# Editing a minibinder against a Corynebacterium Asp23/Gls24 protein

The target is an Asp23/Gls24 family envelope stress response protein from Corynebacterium.

Target sequence: MALRITEKAVSRIVAVAAASVPGTTELGRSLERIAGRSYPRYDVVVDDAAGTCSIEAFIAVVWPSPVTAVAEAVRTTIAHSVEDMTGLTVTRVNVVVGPVVNGRPVTAGLVAAHPTHPSLRPVTTPAPVRLRPVTVGRRRVR

Starting binder: ESDIEKIEVYKKKSDGTWELIYSSKKGFLGLPFNDKNILLKVTDKDGDEWIQRPDKPDFEKIQ

Co-folded model of the target and the binder:
Amino acid sequence: MALRITEKAVSRIVAVAAASVPGTTELGRSLERIAGRSYPRYDVVVDDAAGTCSIEAFIAVVWPSPVTAVAEAVRTTIAHSVEDMTGLTVTRVNVVVGPVVNGRPVTAGLVAAHPTHPSLRPVTTPAPVRLRPVTVGRRRVR
Amino acid sequence: ESDIEKIEVYKKKSDGTWELIYSSKKGFLGLPFNDKNILLKVTDKDGDEWIQRPDKPDFEKIQ
């Protein structure tokens, strides 16, 4: 069996990660948006030999919201989710904000409270003492 | 909030001043947000102006 992470598999992870961030929204092919593209959308390139990937995400964001904080949270959440779920090294996540559209207001506090790591299901049995990450804030570097 | 009339993007230069780098009258940015030195200014259809600074990420109405 070839142990290969497909670009489609990474794209699904990216889609879930991006959609989890408060302030992102989906724009389809409604009549109001016919001239625009569908959002979100993603370009993913996997280098199997190097075990790396490069990601570009094109998102729609609600207004009012902290647009730059939303984009940063999307970038970070994508990088962490892909690395945690696939083991690939993410060399680049570029987030492009396309449409900014009216929606339910989102505050910076809500975005800041968003976890940027994929949520593992809580262990329902008593666990040994969990070791905390030693170097918080360095996990998305490669 | 009123619909967006215009979005303007400013980038902080090395000398600390702000330079307008992008303007759109369609509520569309189209810019990568990899740079934390970005300021956004939104003019809504009521003519009110709103600013989002990098150190104050929520939009604030300009008086």
């Amino acid at each position: 069996m070839a142990l290969r992470i497909t670009e489609k598999a990474v794209s699904r992870i990216v889609a879930v990660a991006a959609a989890s961030v408060p302030g992102t929204t989906e724009l389809g092919r409604s009549l109001e948006r016919i001239a625009g593209r569908s959002y979100p959308r993603y370009d993913v390139v996997v280098d199997d030999a190097a075990g790396t990937c490069s990601i570009e995400a094109f998102i729609a964001v609600v207004w009012p919201s902290p647009v730059t904080a939303v984009a940063e949270a999307v970038r970070t959440t994508i990088a962490h989710s892909v690395e945690d779920m696939t083991g690939l090294t993410v060399t680049r996540v570029n987030v492009v904000v396309g449409p900014v559209v009216n929606g339910r207001p989102v505050t910076a506090g809500l975005v800041a409270a968003h976890p940027t790591h994929p949520s593992l299901r809580p262990v329902t049995t008593p666990a040994p003492v969990r070791l905390r990450p030693v170097t918080v804030g360095r996990r998305r570097v490669r | 909030e009123s619909d967006i009339e215009k979005i303007e993007v400013y980038k902080k230069k090395s000398d600390g001043t702000w330079e307008l780098i992008y303007s759109s009258k369609k509520g569309f940015l189209g810019l990568p947000f990899n740079d934390k030195n970005i300021l956004l200014k939104v003019t809504d259809k009521d003519g009110d102006e709103w600013i989002q600074r990098p150190d104050k990420p929520d939009f604030e109405k300009i008086q």

Every structure here is predicted, and every binding outcome is computed from those structures rather than measured.

## 1. L31Y

The binder's L31 sits in a strand, sharing a backbone hydrogen bond with target V97. Is L31Y expected to raise or lower affinity?

It is expected to raise it greatly, and the variant becomes the incumbent. Y31 keeps the same bond, while contacts shift elsewhere: binder S2 bonds to target V100, and binder F28 meets target Y39. Tyrosine may help seat the strand, though its own contacts don't explain the gain.

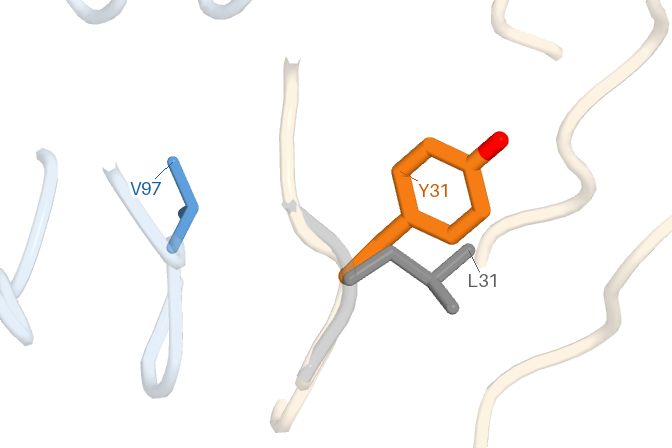
L31Y beside target V97, with the old side chain gray, the new one orange and the target blue. The close-ups each come from a single predicted structure, whose polar contacts are dashed; only those that persist from model to model count as bonds in the text.

## 2. Y31A

Binder Y31 pairs with target V97 through its backbone. How does Y31A affect recognition of the target?

Predicted recognition suffers badly, and no reliable bound arrangement emerges. Alanine could make the same backbone bond, so the side chain apparently matters too.

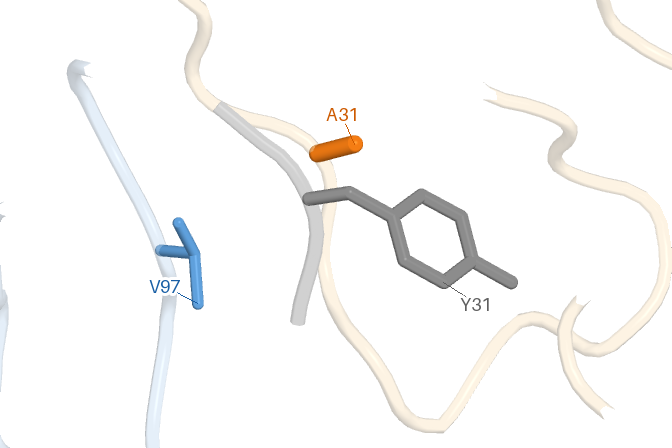
Y31A next to target V97.

## 3. D58F

In a binder loop, D58 rests against target T107 and A108 and hydrogen-bonds to the latter's backbone. Does the binder bind better with D58F?

No, it is predicted to bind far worse. The ring only grazes target P66 and A108. Phenylalanine's side chain cannot replace aspartate's hydrogen bond, which probably anchors this loop.

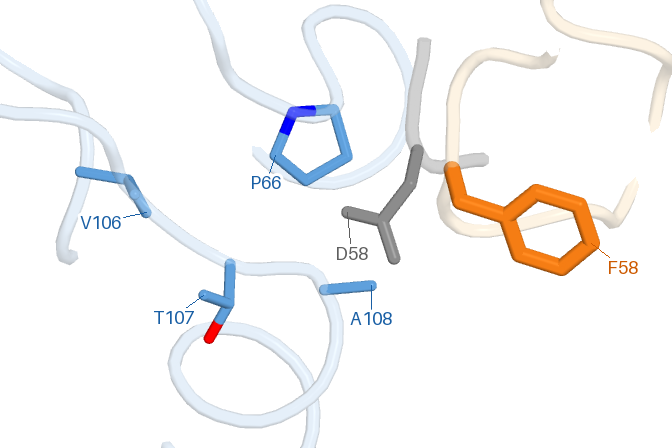
D58F among target P66, V106, T107 and A108.

## 4. F28E+G30H

The binder's loop residue F28 touches target I34, Y39, G98 and P99, while its strand residue G30 pairs with target V97. Is F28E+G30H a downgrade from the incumbent?

No, it is a predicted upgrade, and both edits carry forward. E28 hardly reaches the target, but H30 keeps the V97 bond and adds backbone bonding and packing with target G98. Better strand pairing may outweigh the lost ring, although neither edit is tested alone.

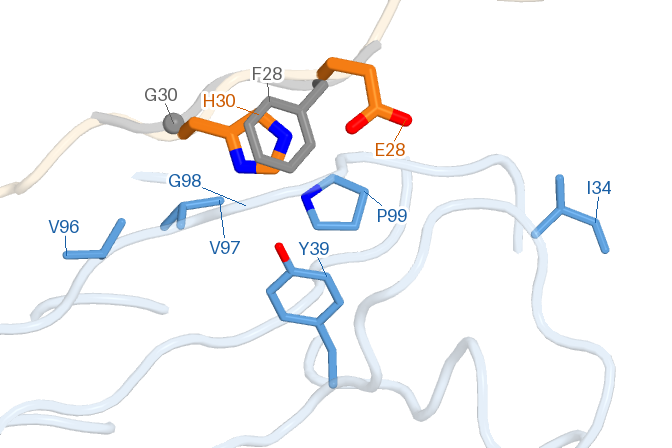
F28E+G30H with target I34, Y39 and V96 through P99.

## 5. D3R+P32D

Binder D3, in a loop, hydrogen-bonds to target N102, and binder P32, in a strand, skims target N94 through V96. Should we expect D3R+P32D to enhance or reduce affinity?

The expectation is a reduction. R3 touches N102 without the hydrogen bond. D32 bonds to N94 and contacts V96, but sits near the target's negatively charged E56. Repulsion, the lost bond or both could be responsible.

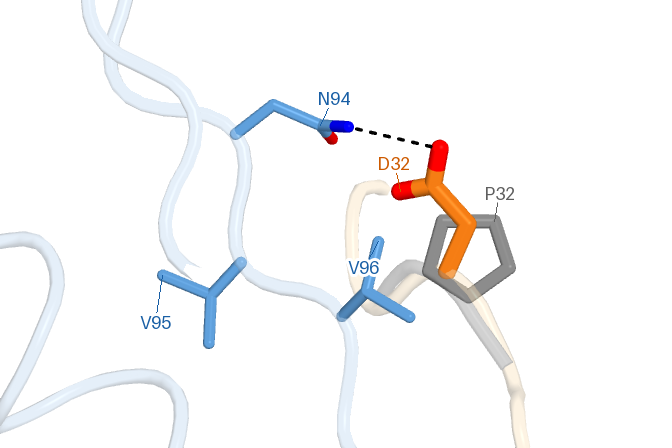
P32D alongside target N94, V95 and V96.

## 6. F33R+D58W

The binder's loop residue F33 nestles among target V67, T68, A71 and V97, its backbone bonding to target R75 and V95. Binder D58 holds target T107 and A108. What does F33R+D58W do to recognition?

Modelled recognition falls sharply, leaving no trustworthy complex. Placing a charge in a largely nonpolar patch and removing aspartate's hydrogen bond are both plausible causes.

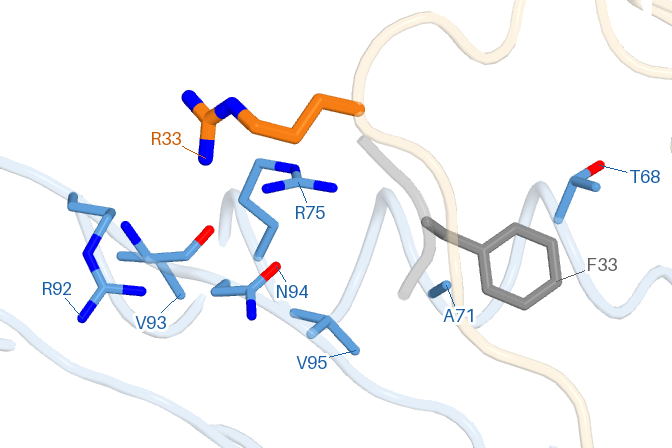
F33R, overlaid on the incumbent's pose, near target T68, A71, R75 and V95.

## 7. I7L+H30V

In the binder's first strand, I7 leans on target V100, while binder H30 pairs with target V97 and G98. Is binding better with I7L+H30V?

No, computed binding is much worse, and the binder cannot be placed with confidence. Leucine's different branching might disturb packing, or valine might fit poorly beside G98, but the effects can't be separated.

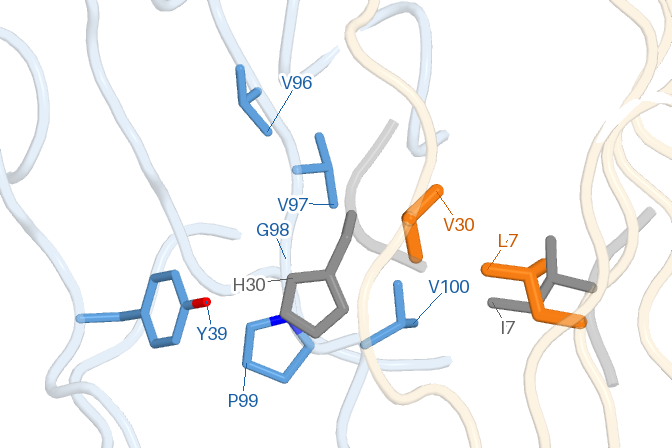
I7L+H30V with target Y39 and V96 through V100.

## 8. Q52Y

The binder's strand residue Q52 contacts target P66 and hydrogen-bonds to the side chain and backbone of target T68. Should Q52Y count as a downgrade?

Yes, a predicted downgrade. Y52 touches only P66, and binder P57 loses contact with target A108. The bulky ring may keep the neighbouring binder loop from settling.

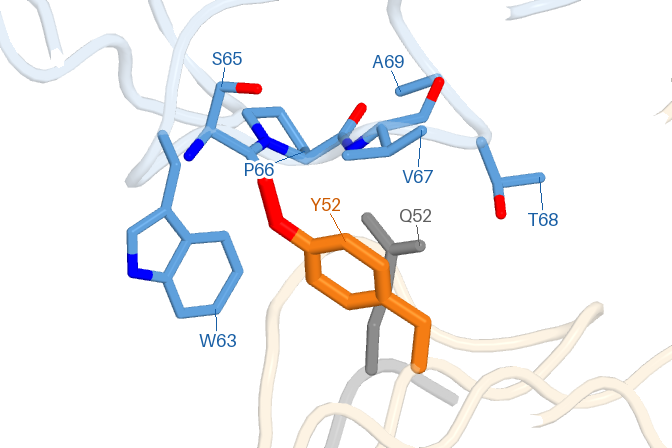
Q52Y facing target W63 and S65 through A69.

## 9. L29Y+F33H

Binder L29, in a loop, lies against target V97 and V100 and pairs with target G98. Binder F33 fills the patch around target A71. Is L29Y+F33H expected to strengthen or weaken binding?

It is expected to weaken it severely, with no dependable docking. Tyrosine may crowd the valines, and histidine may be too polar to replace phenylalanine.

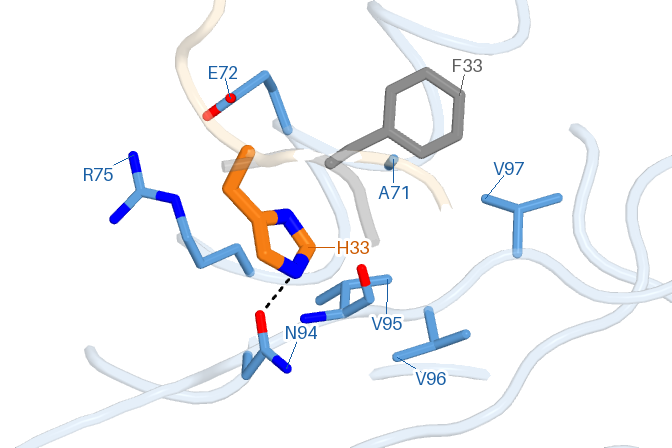
F33H near target A71, E72, R75 and N94 through V97.

## 10. H30D+F33Q

Binder H30 lies along target V97 and G98, and binder F33 touches target V67, T68, A71 and V97. How does recognition respond to H30D+F33Q?

It suffers in the prediction. D30 preserves histidine's contacts. Q33 still reaches A71 and V97 and hydrogen-bonds to T68, but loses V67 and the bond to target R75. Poorer nonpolar packing is a likely cost, though the new charge could contribute.

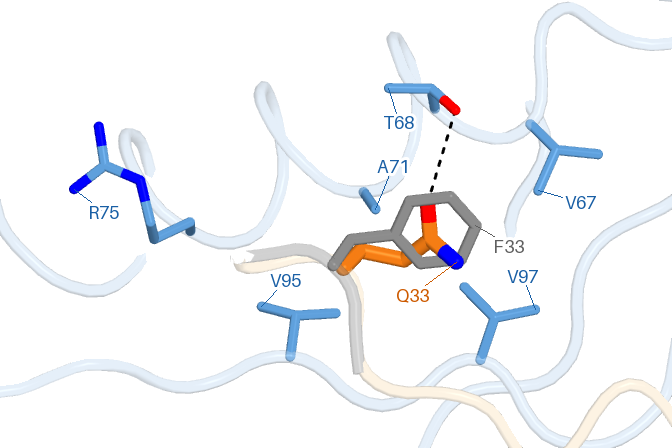
F33Q amid target V67, T68, A71, R75, V95 and V97.

## 11. P32L+F33Y

Binder P32 only brushes target N94 through V96, while its neighbour F33 bridges target V97 and the helix bearing V67. Does P32L+F33Y improve binding?

No, predicted binding is about the same, and the incumbent stays. L32 settles against N94 and V96. Y33 keeps target T68 and A71 and gains E72, but leaves V67 and V97. Binder K36 also nears the like-charged target R75, so gains and losses may cancel.

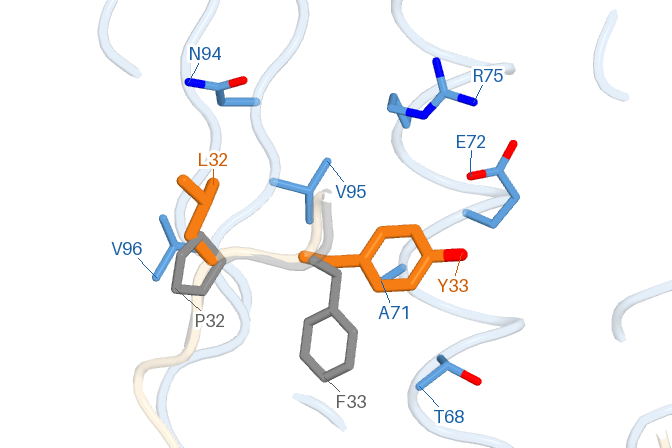
P32L+F33Y with target T68, A71, E72, R75 and N94 through V96.

## 12. S2E+L29K

Near the binder's N-terminus, S2 scarcely meets target N102, while binder L29 covers target V97 and V100. Is S2E+L29K a step down from the incumbent?

Yes, a large predicted step down, without a convincing bound structure. Lysine's charge against the valines is the likelier problem, but S2E cannot be ruled out.

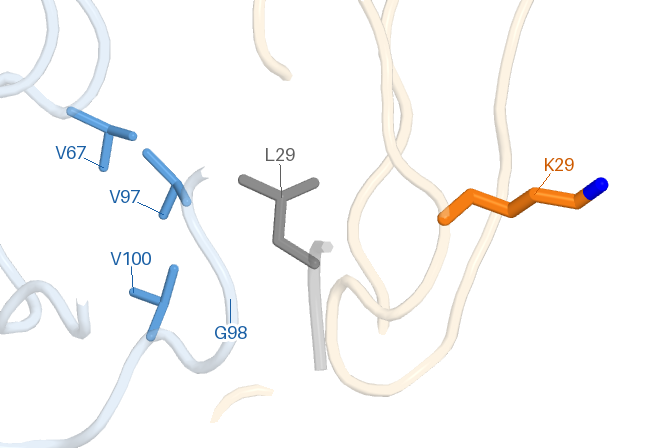
L29K, superimposed on the incumbent's pose, near target V67, V97, G98 and V100.

## 13. Q52S

Binder Q52 touches target P66 and hydrogen-bonds to target T68. Is Q52S expected to enhance or reduce affinity?

It is expected to enhance it, making this variant the incumbent. S52 has no persistent target contact, but binder P57 now reaches target P66 and A69. Given tyrosine's result here, a small side chain seems to let the loop approach, which may be worth more than glutamine's hydrogen bonds.

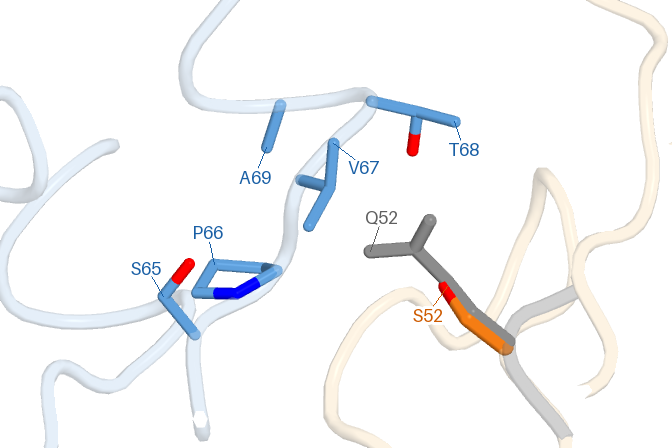
Q52S opposite target S65 through A69.

## 14. G27L

The binder's loop residue G27 shares a backbone hydrogen bond with target V100. What effect does G27L have on recognition?

Predicted recognition drops steeply, and the binder's placement becomes uncertain. The loop may need a backbone shape that glycine readily adopts, or simply lack room for leucine.

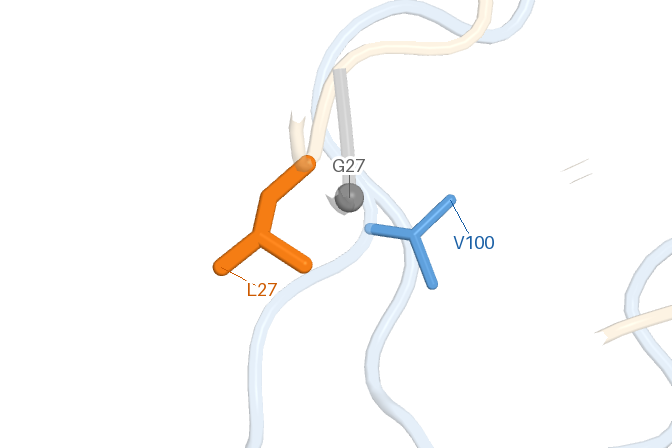
G27L beside target V100.

## 15. L40M

From a binder strand, L40 presses on target V67. Does the binder hold on better with L40M?

No, modelled binding is about the same, so leucine stays. M40 keeps V67 and also touches target T68, suggesting that either nonpolar side chain can do the job.

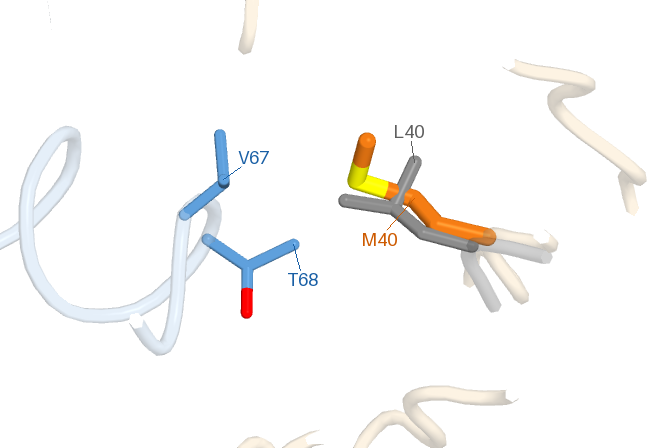
L40M with target V67 and T68.

## 16. Y31L

Binder Y31 still pairs with target V97, and Y31L restores the starting residue. Is this variant a downgrade?

Yes, a large one in the prediction, with no reliable complex. Leucine allowed the backbone bond in the starting design, yet tyrosine wins in both backgrounds, perhaps by supporting the binder's own shape.

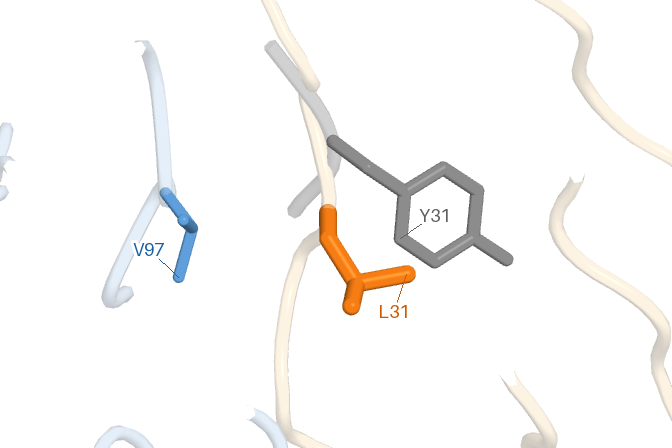
Y31L next to target V97.

## 17. L29Y+V42A

Binder L29 sits on target V97 and V100, and the binder's strand residue V42 meets target W63. Should L29Y+V42A raise or lower affinity?

It is expected to lower it greatly, and no credible binding geometry appears. Tyrosine may be too large, while alanine may leave a gap beside W63. Both variants containing L29Y fare badly, but neither isolates it.

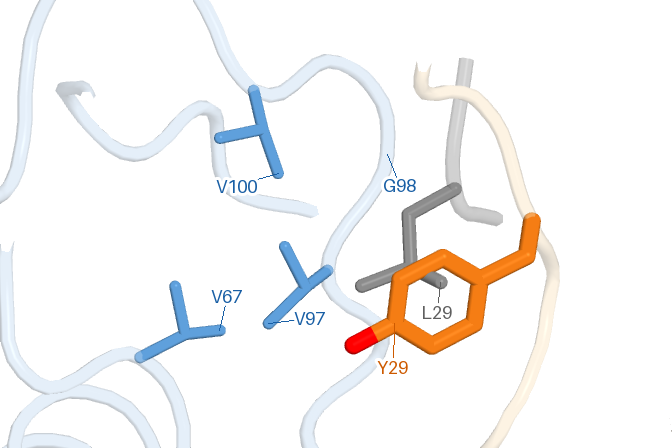
L29Y, laid over the incumbent's pose, near target V67, V97, G98 and V100.

## What this target wants

The best design is variant 13, which carries F28E+G30H+L31Y+Q52S and is predicted to bind far better than the start, with a confidently modelled interface.

Final binder: ESDIEKIEVYKKKSDGTWELIYSSKKGELHYPFNDKNILLKVTDKDGDEWISRPDKPDFEKIQ

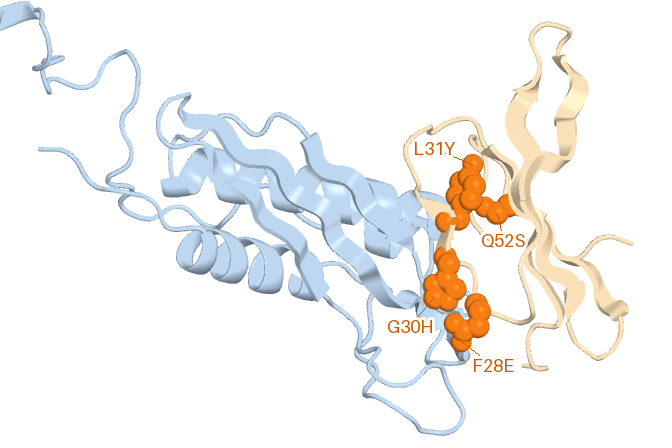
The final complex, with the target pale blue, the binder pale orange and side chains that differ from the start as orange spheres.

The predictions favor a binder whose residues 27 to 33 pair, backbone to backbone, with target V95 through V100. Within that binder stretch, they prefer glycine at 27 and tyrosine at 31, and E28 with H30 as a pair. Nonpolar packing comes from L29 and F33, although both were edited only alongside other positions.

Around this core, binder I4 and I7 cover target V100, binder V42, W50 and F59 meet target W63, and leucine or methionine at binder position 40 suits target V67. A small serine at 52 and a hydrogen-bonding aspartate at 58 appear to seat the binder's loop against target P66, A69 and A108.

The predictions disfavor bulky replacements at binder positions 27, 52 and 58, and leucine or alanine at 31. Less certainly, since the evidence comes from paired edits, they also argue against lysine or tyrosine at 29, an acid at 32 near target E56, and charged or strongly polar side chains at 33.